# Designing a minibinder for a Gnk2-homologous domain

## The starting design and how it sits

The target was a Gnk2-homologous domain-containing protein from the Phaseoleae, a group of legumes. The sequence used may be a single domain of it.

Target sequence: METSPLFYTLEFVNATNVDQFNQVLDNLVSNLTGIAAASGDSRRKYAAGNSTAPNLETIYVVVQCTPDLSQQDCNRCLVEAFSRITSSGKISGRVATPSCNIRYENYRFYNEPSTTTVAPAPSL

The binder was a 72-residue minibinder, built mostly from strands.

Starting design: REIFLEYDGFVYRLVENSDPNDFDVTPIGKDNPDDDTEISATRVTDDDGEPYVAIRIRDNGEVSVYLFEEVQ

This is the structural model for those sequences.
């Protein structure tokens, strides 16, 4: 598992409600990371899904690991990668390493309809 | 949009004359025999001695090179 070089991008545009956006994104990424890492198909450690914030903004996420990673290594790679863009408040972002990548947008960018819709975590 | 690189404990930024919309990095496994996508990082200097990191991406035999400058 290699986590360097690490690339990340962020849009300049802030979400309308940054705190809600960040909470929904964090929950969605955490859920999809577990799904991708637990994939029994060694050819594809991949999860895609969406979640809608209370202000009706929908966040779309893909997480992916290279198929040679174990469940534990895929989980660690995605957690480490996401730490670079978490809490940014931006409407889209990407992190990529040689072993894993994360992308989120406020529009659907993956070819298949979402197979996972994740309810946002309750607000405090 | 800005594209950042974290490498060897430092942060770099894609130089402005590159189109950030063309930058696409897909993760590759070093031991994946079905995927010939490779990513490598090399420290380079320009003719004035300024340091950069060159990122080479080989994807299906096609090589792209992107230049990153250190963020102070």
């Amino acid at each position: 598992m290699e986590t360097s070089p690490l690339f990340y991008t962020l849009e300049f545009v802030n979400a309308t409600n940054v705190d809600q956006f960040n909470q929904v994104l964090d929950n969605l990424v955490s859920n999809l990371t577990g799904i991708a890492a637990a994939s029994g198909d060694s050819r594809r450690k991949y999860a895609a899904g969406n979640s809608t914030a209370p202000n009706l903004e929908t966040i779309y996420v893909v997480v992916q690991c290279t198929p040679d990673l174990s469940q534990q290594d895929c989980n660690r790679c995605l957690v480490e990668a996401f730490s670079r863009i978490t809490s940014s408040g931006k409407i889209s972002g990407r992190v990529a390493t040689p072993s894993c990548n994360i992308r989120y947008e406020n529009y659907r960018f993956y070819n298949e309809p979402s197979t996972t819709t994740v309810a946002p975590a309750p607000s405090l | 949009r800005e594209i950042f690189l974290e490498y060897d404990g430092f942060v770099y930024r894609l130089v402005e004359n590159s189109d950030p919309n063309d930058f696409d990095v897909t993760p590759i496994g070093k031991d994946n025999p079905d995927d010939d996508t490779e990513i490598s990082a090399t420290r380079v200097t320009d003719d004035d001695g300024e340091p950069y990191v060159a990122i080479r991406i080989r994807d299906n035999g096609e090589v792209s090179v992107y230049l990153f400058e250190e963020v102070q």

Structures and outcomes alike were computed, not measured: each verdict on binding is a prediction drawn from a modelled interface.

In the starting model, binder strand 1 lay alongside the target strand running from Leu6 to Leu10. Binder Phe4 and Glu6 paired backbone to backbone with target Tyr8 and Leu6. Target Phe7 was the greasy centre of the site, covered by binder Leu5, Phe23, Val25, Ile55 and Phe68. Salt bridges lay around it: binder Arg1 with target Glu11, Glu6 with Arg84, and Asp24 with Arg94. Each trial below applied one or more swaps to the incumbent, the best design so far.

## Strand 1, its following loop, and strand 3

Trial 1 combined two swaps, Glu2Arg/Phe23Tyr. Glu2, in strand 1, had packed on target Phe12, while Phe23, in strand 3, had packed on target Phe7. The interaction between the target and the Glu2Arg/Phe23Tyr variant was predicted to suffer, so the incumbent stayed. The model gave no trustworthy placement for either new side chain. One swap reversed a charge and the other added a polar hydroxyl, but the pair cannot show which did the harm.

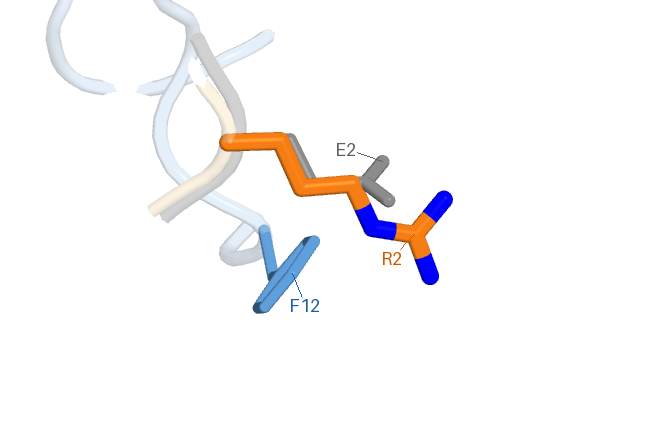
Close-up of Glu2Arg near the target's Phe12, with the old side chain in gray, the new one in orange and the target in blue. Each close-up shows one of several predicted models, with close polar atoms joined by dashes; the discussion ignores those that don't recur across predictions.

Trial 2 was Asp8Ser. Asp8 sat in the loop after strand 1 and only grazed target Ser4. Per the model, Asp8Ser probably impaired recognition of the target, and the incumbent was kept. The variant's placement was too uncertain to describe new contacts, and so slight an original contact does not explain the loss.

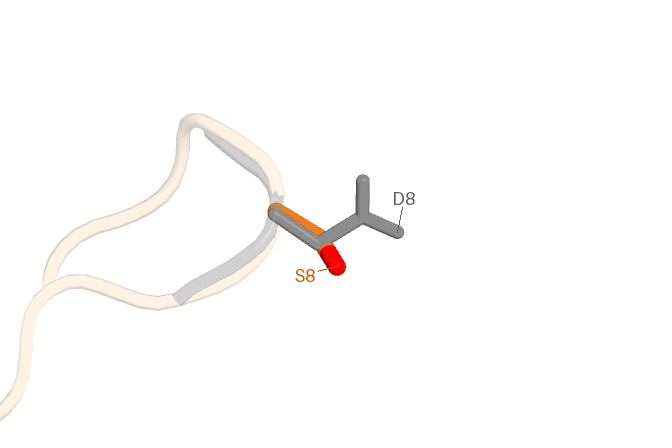
Close-up of Asp8Ser, with no target residue close enough to be drawn.

Trial 3 returned to strand 3 with Phe23Arg, again replacing the aromatic ring that lay on target Phe7. With Phe23Arg, affinity for the target was predicted to decrease, and the swap was dropped. No reliable pose emerged. A likely reason is that a charged side chain is a poor substitute for a greasy ring against another aromatic residue.

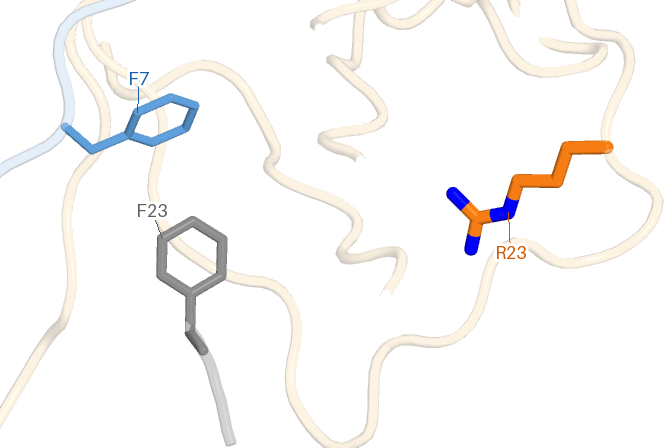
Close-up of Phe23Arg by the target's Phe7, with the variant laid onto the earlier design's pose.

Trial 4 was Phe4His, in the middle of strand 1. Phe4 packed on target Tyr8 and paired with its backbone. Phe4His was evaluated for its effect on binding to the target, and the predicted call was neutral; the incumbent stayed. His4 kept both the packing and the backbone pairing, and added a hydrogen bond to Tyr8. The pose also shifted: Leu5 lost its contacts with Pro5 and Phe7, while Ile3 gained Phe7. Histidine is also aromatic, which may be why the exchange came out roughly even.

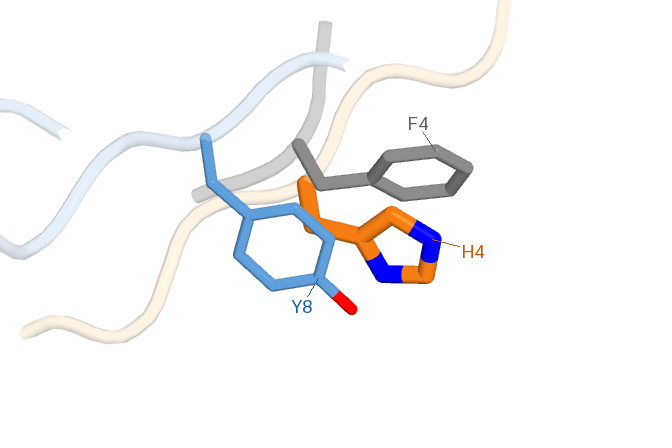
Close-up of Phe4His beside the target's Tyr8.

Trial 5 was Tyr7Val, at the end of strand 1, where Tyr7 packed on target Pro5. What the Tyr7Val variant did to binding, relative to the incumbent, was reduce it, according to the prediction. The swap was not carried forward. The new pose was too unsure to read, but valine is smaller and lacks a ring, so it probably covered the proline less well.

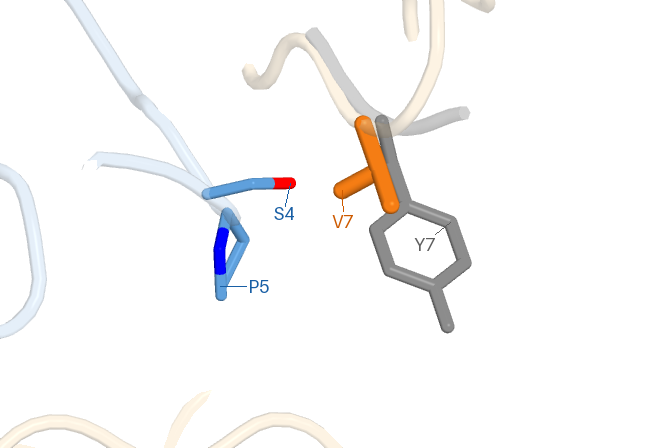
Close-up of Tyr7Val near the target's Ser4 and Pro5.

Trial 6 was Phe23Asn, a further swap at the strand 3 position facing target Phe7. Introduced into this binder, Phe23Asn was a predicted setback for binding, and the incumbent remained. Once more the model could not place the variant with confidence. Asparagine is small and polar, so it probably offered Phe7 little greasy surface.

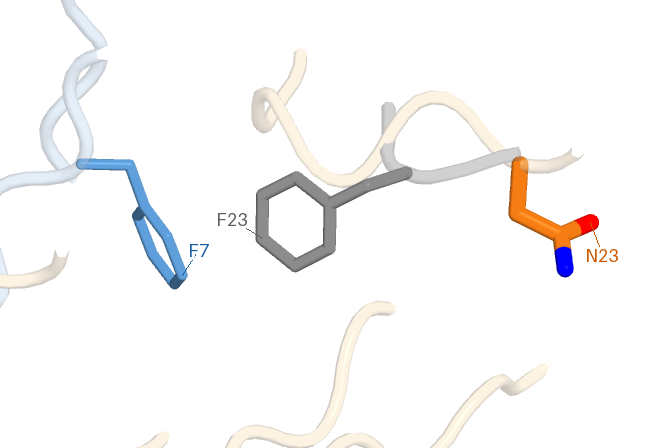
Close-up of Phe23Asn by the target's Phe7.

Trial 7 was Asp8Leu, back in the loop where Asp8 skimmed target Ser4. The interaction between the target and the Asp8Leu variant was expected to suffer, and the swap was set aside. With no dependable pose and such a light contact to begin with, the cause stayed open.

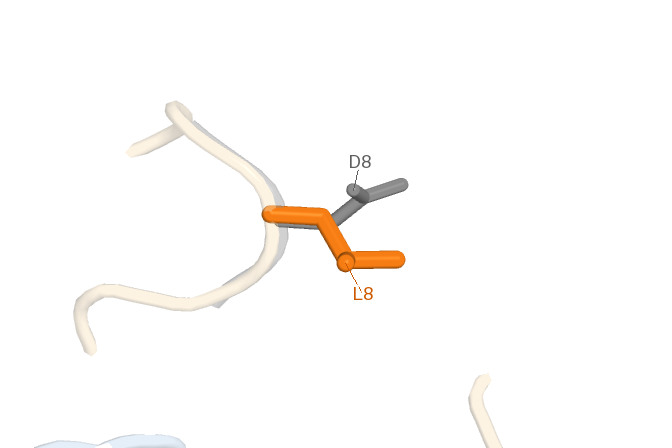
Close-up of Asp8Leu, with no target residue close enough to be drawn.

## Strand 6 and the C-terminal loop

Trial 8 was Glu69Pro, in the loop after strand 6. Glu69 had no steady contact with the target. Per the model, Glu69Pro probably enhanced recognition of the target, and by a large margin, so it became the new incumbent. Pro69 itself only brushed target Arg94. The pose shifted around it: Ile3 and Val53 gained packing on Phe7, and Glu2 paired with the backbone of Leu10, while Leu5 lost Pro5 and Phe7. Contacts were thus both won and lost, and they do not account for the size of the gain.

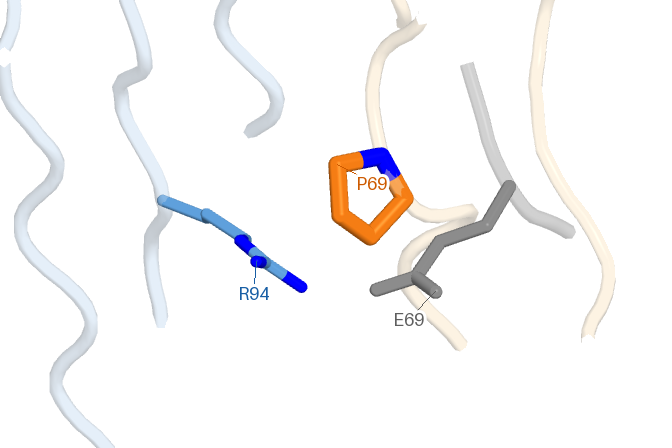
Close-up of Glu69Pro near the target's Arg94, with the old binder laid onto the new pose.

Trial 9 was Phe68Gln, at the end of strand 6. In the incumbent, Phe68 packed on target Pro5, Phe7, Ala96 and Thr97. With Phe68Gln, affinity for the target was predicted to decrease, and Phe68 was retained. Gln68 still packed on Phe7 but lost the other three. Its polar, ringless side chain was probably a weaker match for this largely greasy patch.

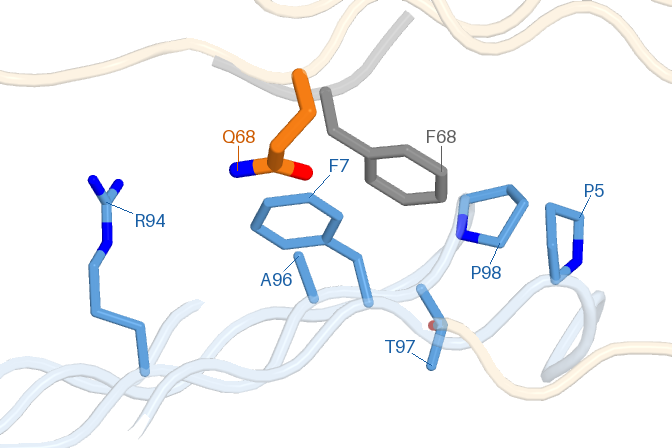
Close-up of Phe68Gln among the target's Pro5, Phe7, Arg94, Ala96, Thr97 and Pro98.

## Strands 1 and 2 and the C-terminal loop

Trial 10 paired Ile3Tyr/Phe4Ile in strand 1. Ile3 had packed on target Phe7 and Thr9, and Phe4 on Tyr8, with its backbone pairing. Ile3Tyr/Phe4Ile was evaluated for its effect on binding to the target, and the predicted call was strongly unfavorable. The incumbent stayed. Neither new residue could be placed reliably. The pair put a bulkier side chain at position 3 and removed the ring at position 4; either change, or both, could be to blame.

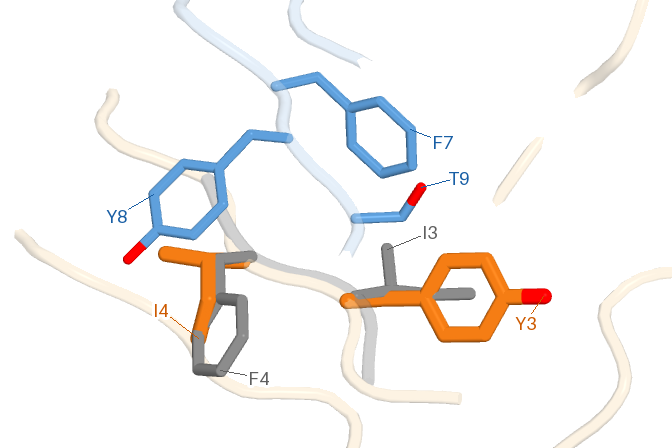
Close-up of Ile3Tyr and Phe4Ile near the target's Phe7, Tyr8 and Thr9.

Trial 11 was Leu14Arg, in strand 2, where Leu14 just reached target Phe7. What the Leu14Arg variant did to binding, relative to the incumbent, was reduce it sharply, by the model's reckoning. It was not kept. No firm pose was available. A long, charged side chain probably fitted poorly beside the greasy Phe7, though so light an original contact hardly explains so large a drop.

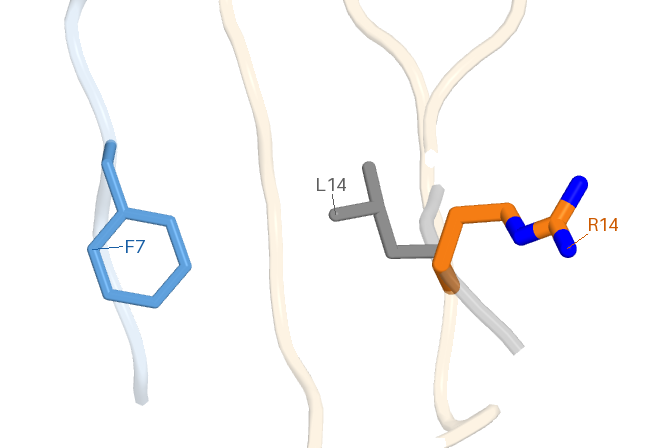
Close-up of Leu14Arg near the target's Phe7.

Trial 12 joined two loop swaps, Asp8Gly/Glu70Phe. Asp8 grazed target Ser4, and Glu70, near the C-terminus, grazed Arg94. Introduced into this binder, Asp8Gly/Glu70Phe was a predicted improvement for binding, and the pair was carried forward. Gly8 still only skimmed Ser4, whereas Phe70 packed on Phe7 and Thr9, and Leu5 regained Phe7. The added aromatic contact is a plausible reason, but the two swaps were never tested apart.

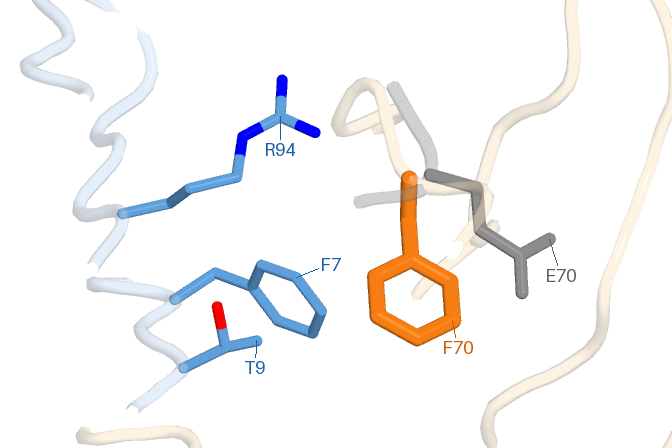
Close-up of Glu70Phe near the target's Phe7, Thr9 and Arg94.

## Strands 5 and 6

Trial 13 was Arg58Asp, in strand 5, at a residue without steady target contact. The interaction between the target and the Arg58Asp variant was predicted to be unaffected, and the incumbent was left as it was. Asp58 made no steady contact either, which fits the flat result even though the charge was reversed.

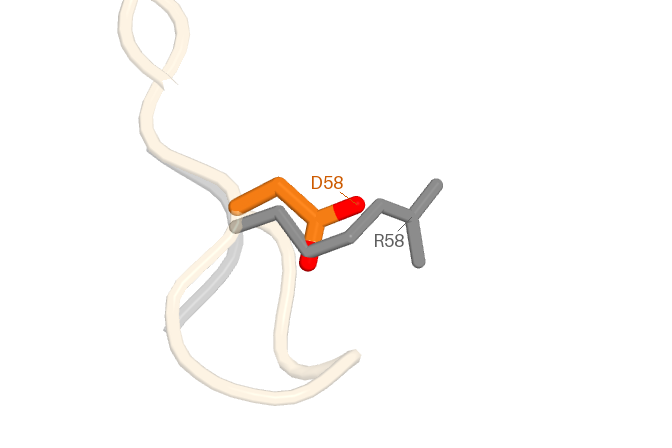
Close-up of Arg58Asp, with no target residue close enough to be drawn.

Trial 14 combined Pro51Val in strand 5 with Glu62Val in strand 6, neither old residue having steady contact with the target. Per the model, Pro51Val/Glu62Val probably left recognition of the target intact, and neither swap was adopted. Both valines also lacked steady contacts, in keeping with the neutral call.

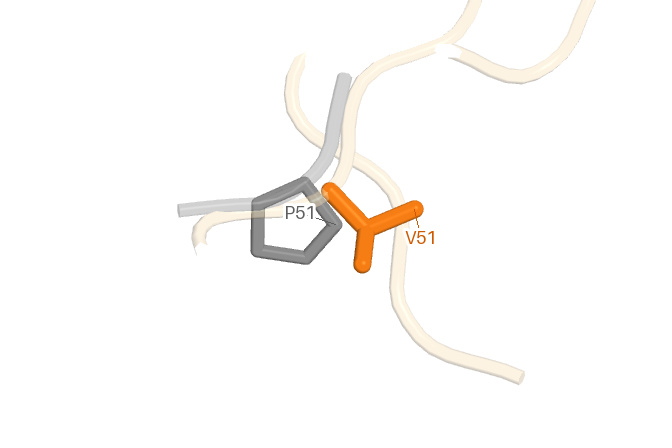
Close-up of Pro51Val, with no target residue close enough to be drawn.

## The two ends of the chain

Trial 15 was Pro69Phe, at the C-terminal loop position where Pro69 brushed target Arg94. With Pro69Phe, affinity for the target was predicted to increase, and the variant became the incumbent. Phe69 packed on Phe7, Thr9, Arg94, Val95 and Ala96. Val71 gained Phe7 and Thr9, while Phe70 gave up Phe7. The larger aromatic side chain probably helped by covering more of the target.

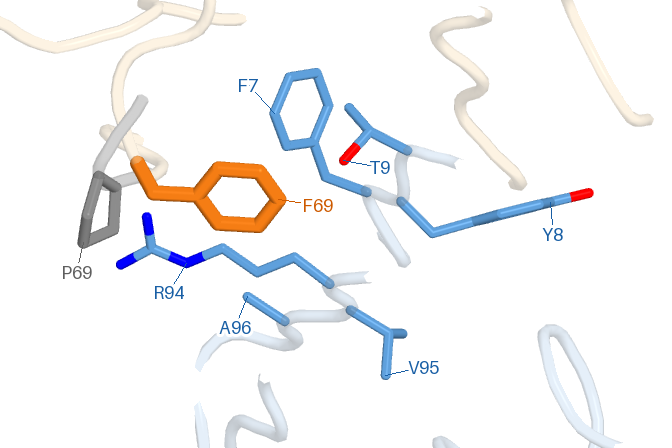
Close-up of Pro69Phe among the target's Phe7, Tyr8, Thr9, Arg94, Val95 and Ala96.

Trial 16 combined Arg1Leu/Leu5Ile. Arg1 packed on target Glu11 and formed a salt bridge with it; Leu5 packed on Phe7. Arg1Leu/Leu5Ile was evaluated for its effect on binding to the target, and the predicted call was strongly unfavorable. The incumbent stood. Leu1 packed on Thr9 and Glu11 but could not form the salt bridge, Ile5 made only loose contacts, and Phe69 lost Thr9. The missing charge pair is a likely contributor, though the swaps were not separated.

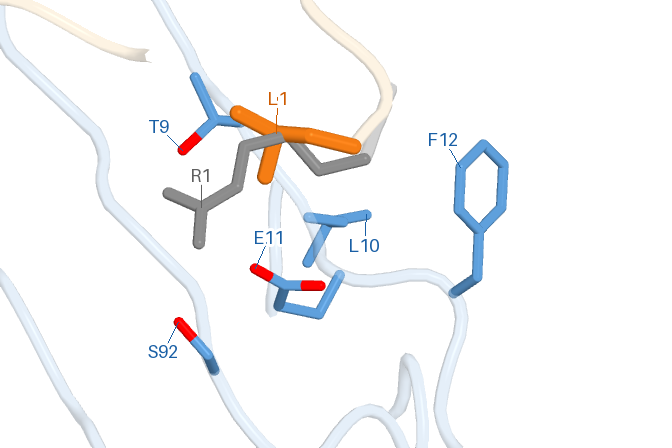
Close-up of Arg1Leu near the target's Thr9, Leu10, Glu11, Phe12 and Ser92.

## The final design and what this target wants

The best design overall was the one from trial 15, carrying Asp8Gly/Glu69Phe/Glu70Phe relative to the start. It was predicted to bind far better than the starting design.

Final design: REIFLEYGGFVYRLVENSDPNDFDVTPIGKDNPDDDTEISATRVTDDDGEPYVAIRIRDNGEVSVYLFFFVQ

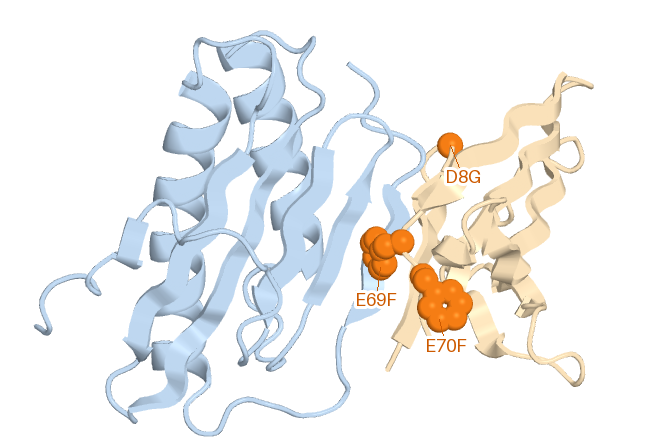
The whole final complex, with the target in pale blue, the binder in pale orange and the side chains that differ from the start as orange spheres.

The predictions favor a binder whose first strand pairs with target residues Leu6 to Leu10 while greasy side chains gather over Phe7. Position 23 wants to stay phenylalanine: arginine and asparagine each lost ground there, and tyrosine did so alongside another swap. Position 68 also favors phenylalanine over glutamine, and position 7 tyrosine over valine. Position 4 tolerated histidine, so an aromatic residue seems suitable; isoleucine failed there only in company with Ile3Tyr.

In the C-terminal loop, position 69 favored proline over glutamate, and phenylalanine over proline. Phenylalanine at 70 looks promising, but it arrived with Asp8Gly. Position 8 remains puzzling, since serine and leucine lost ground alone while glycine was accepted only as part of that pair.

At the edges, keeping Arg1 opposite Glu11 and Glu6 opposite Arg84 is sensible, though Arg1 was tested only together with Leu5, and Glu6 not at all. What to avoid is charge facing Phe7, as at positions 14 and 23. Swaps at 51, 58 and 62, away from the target, are predicted to matter little.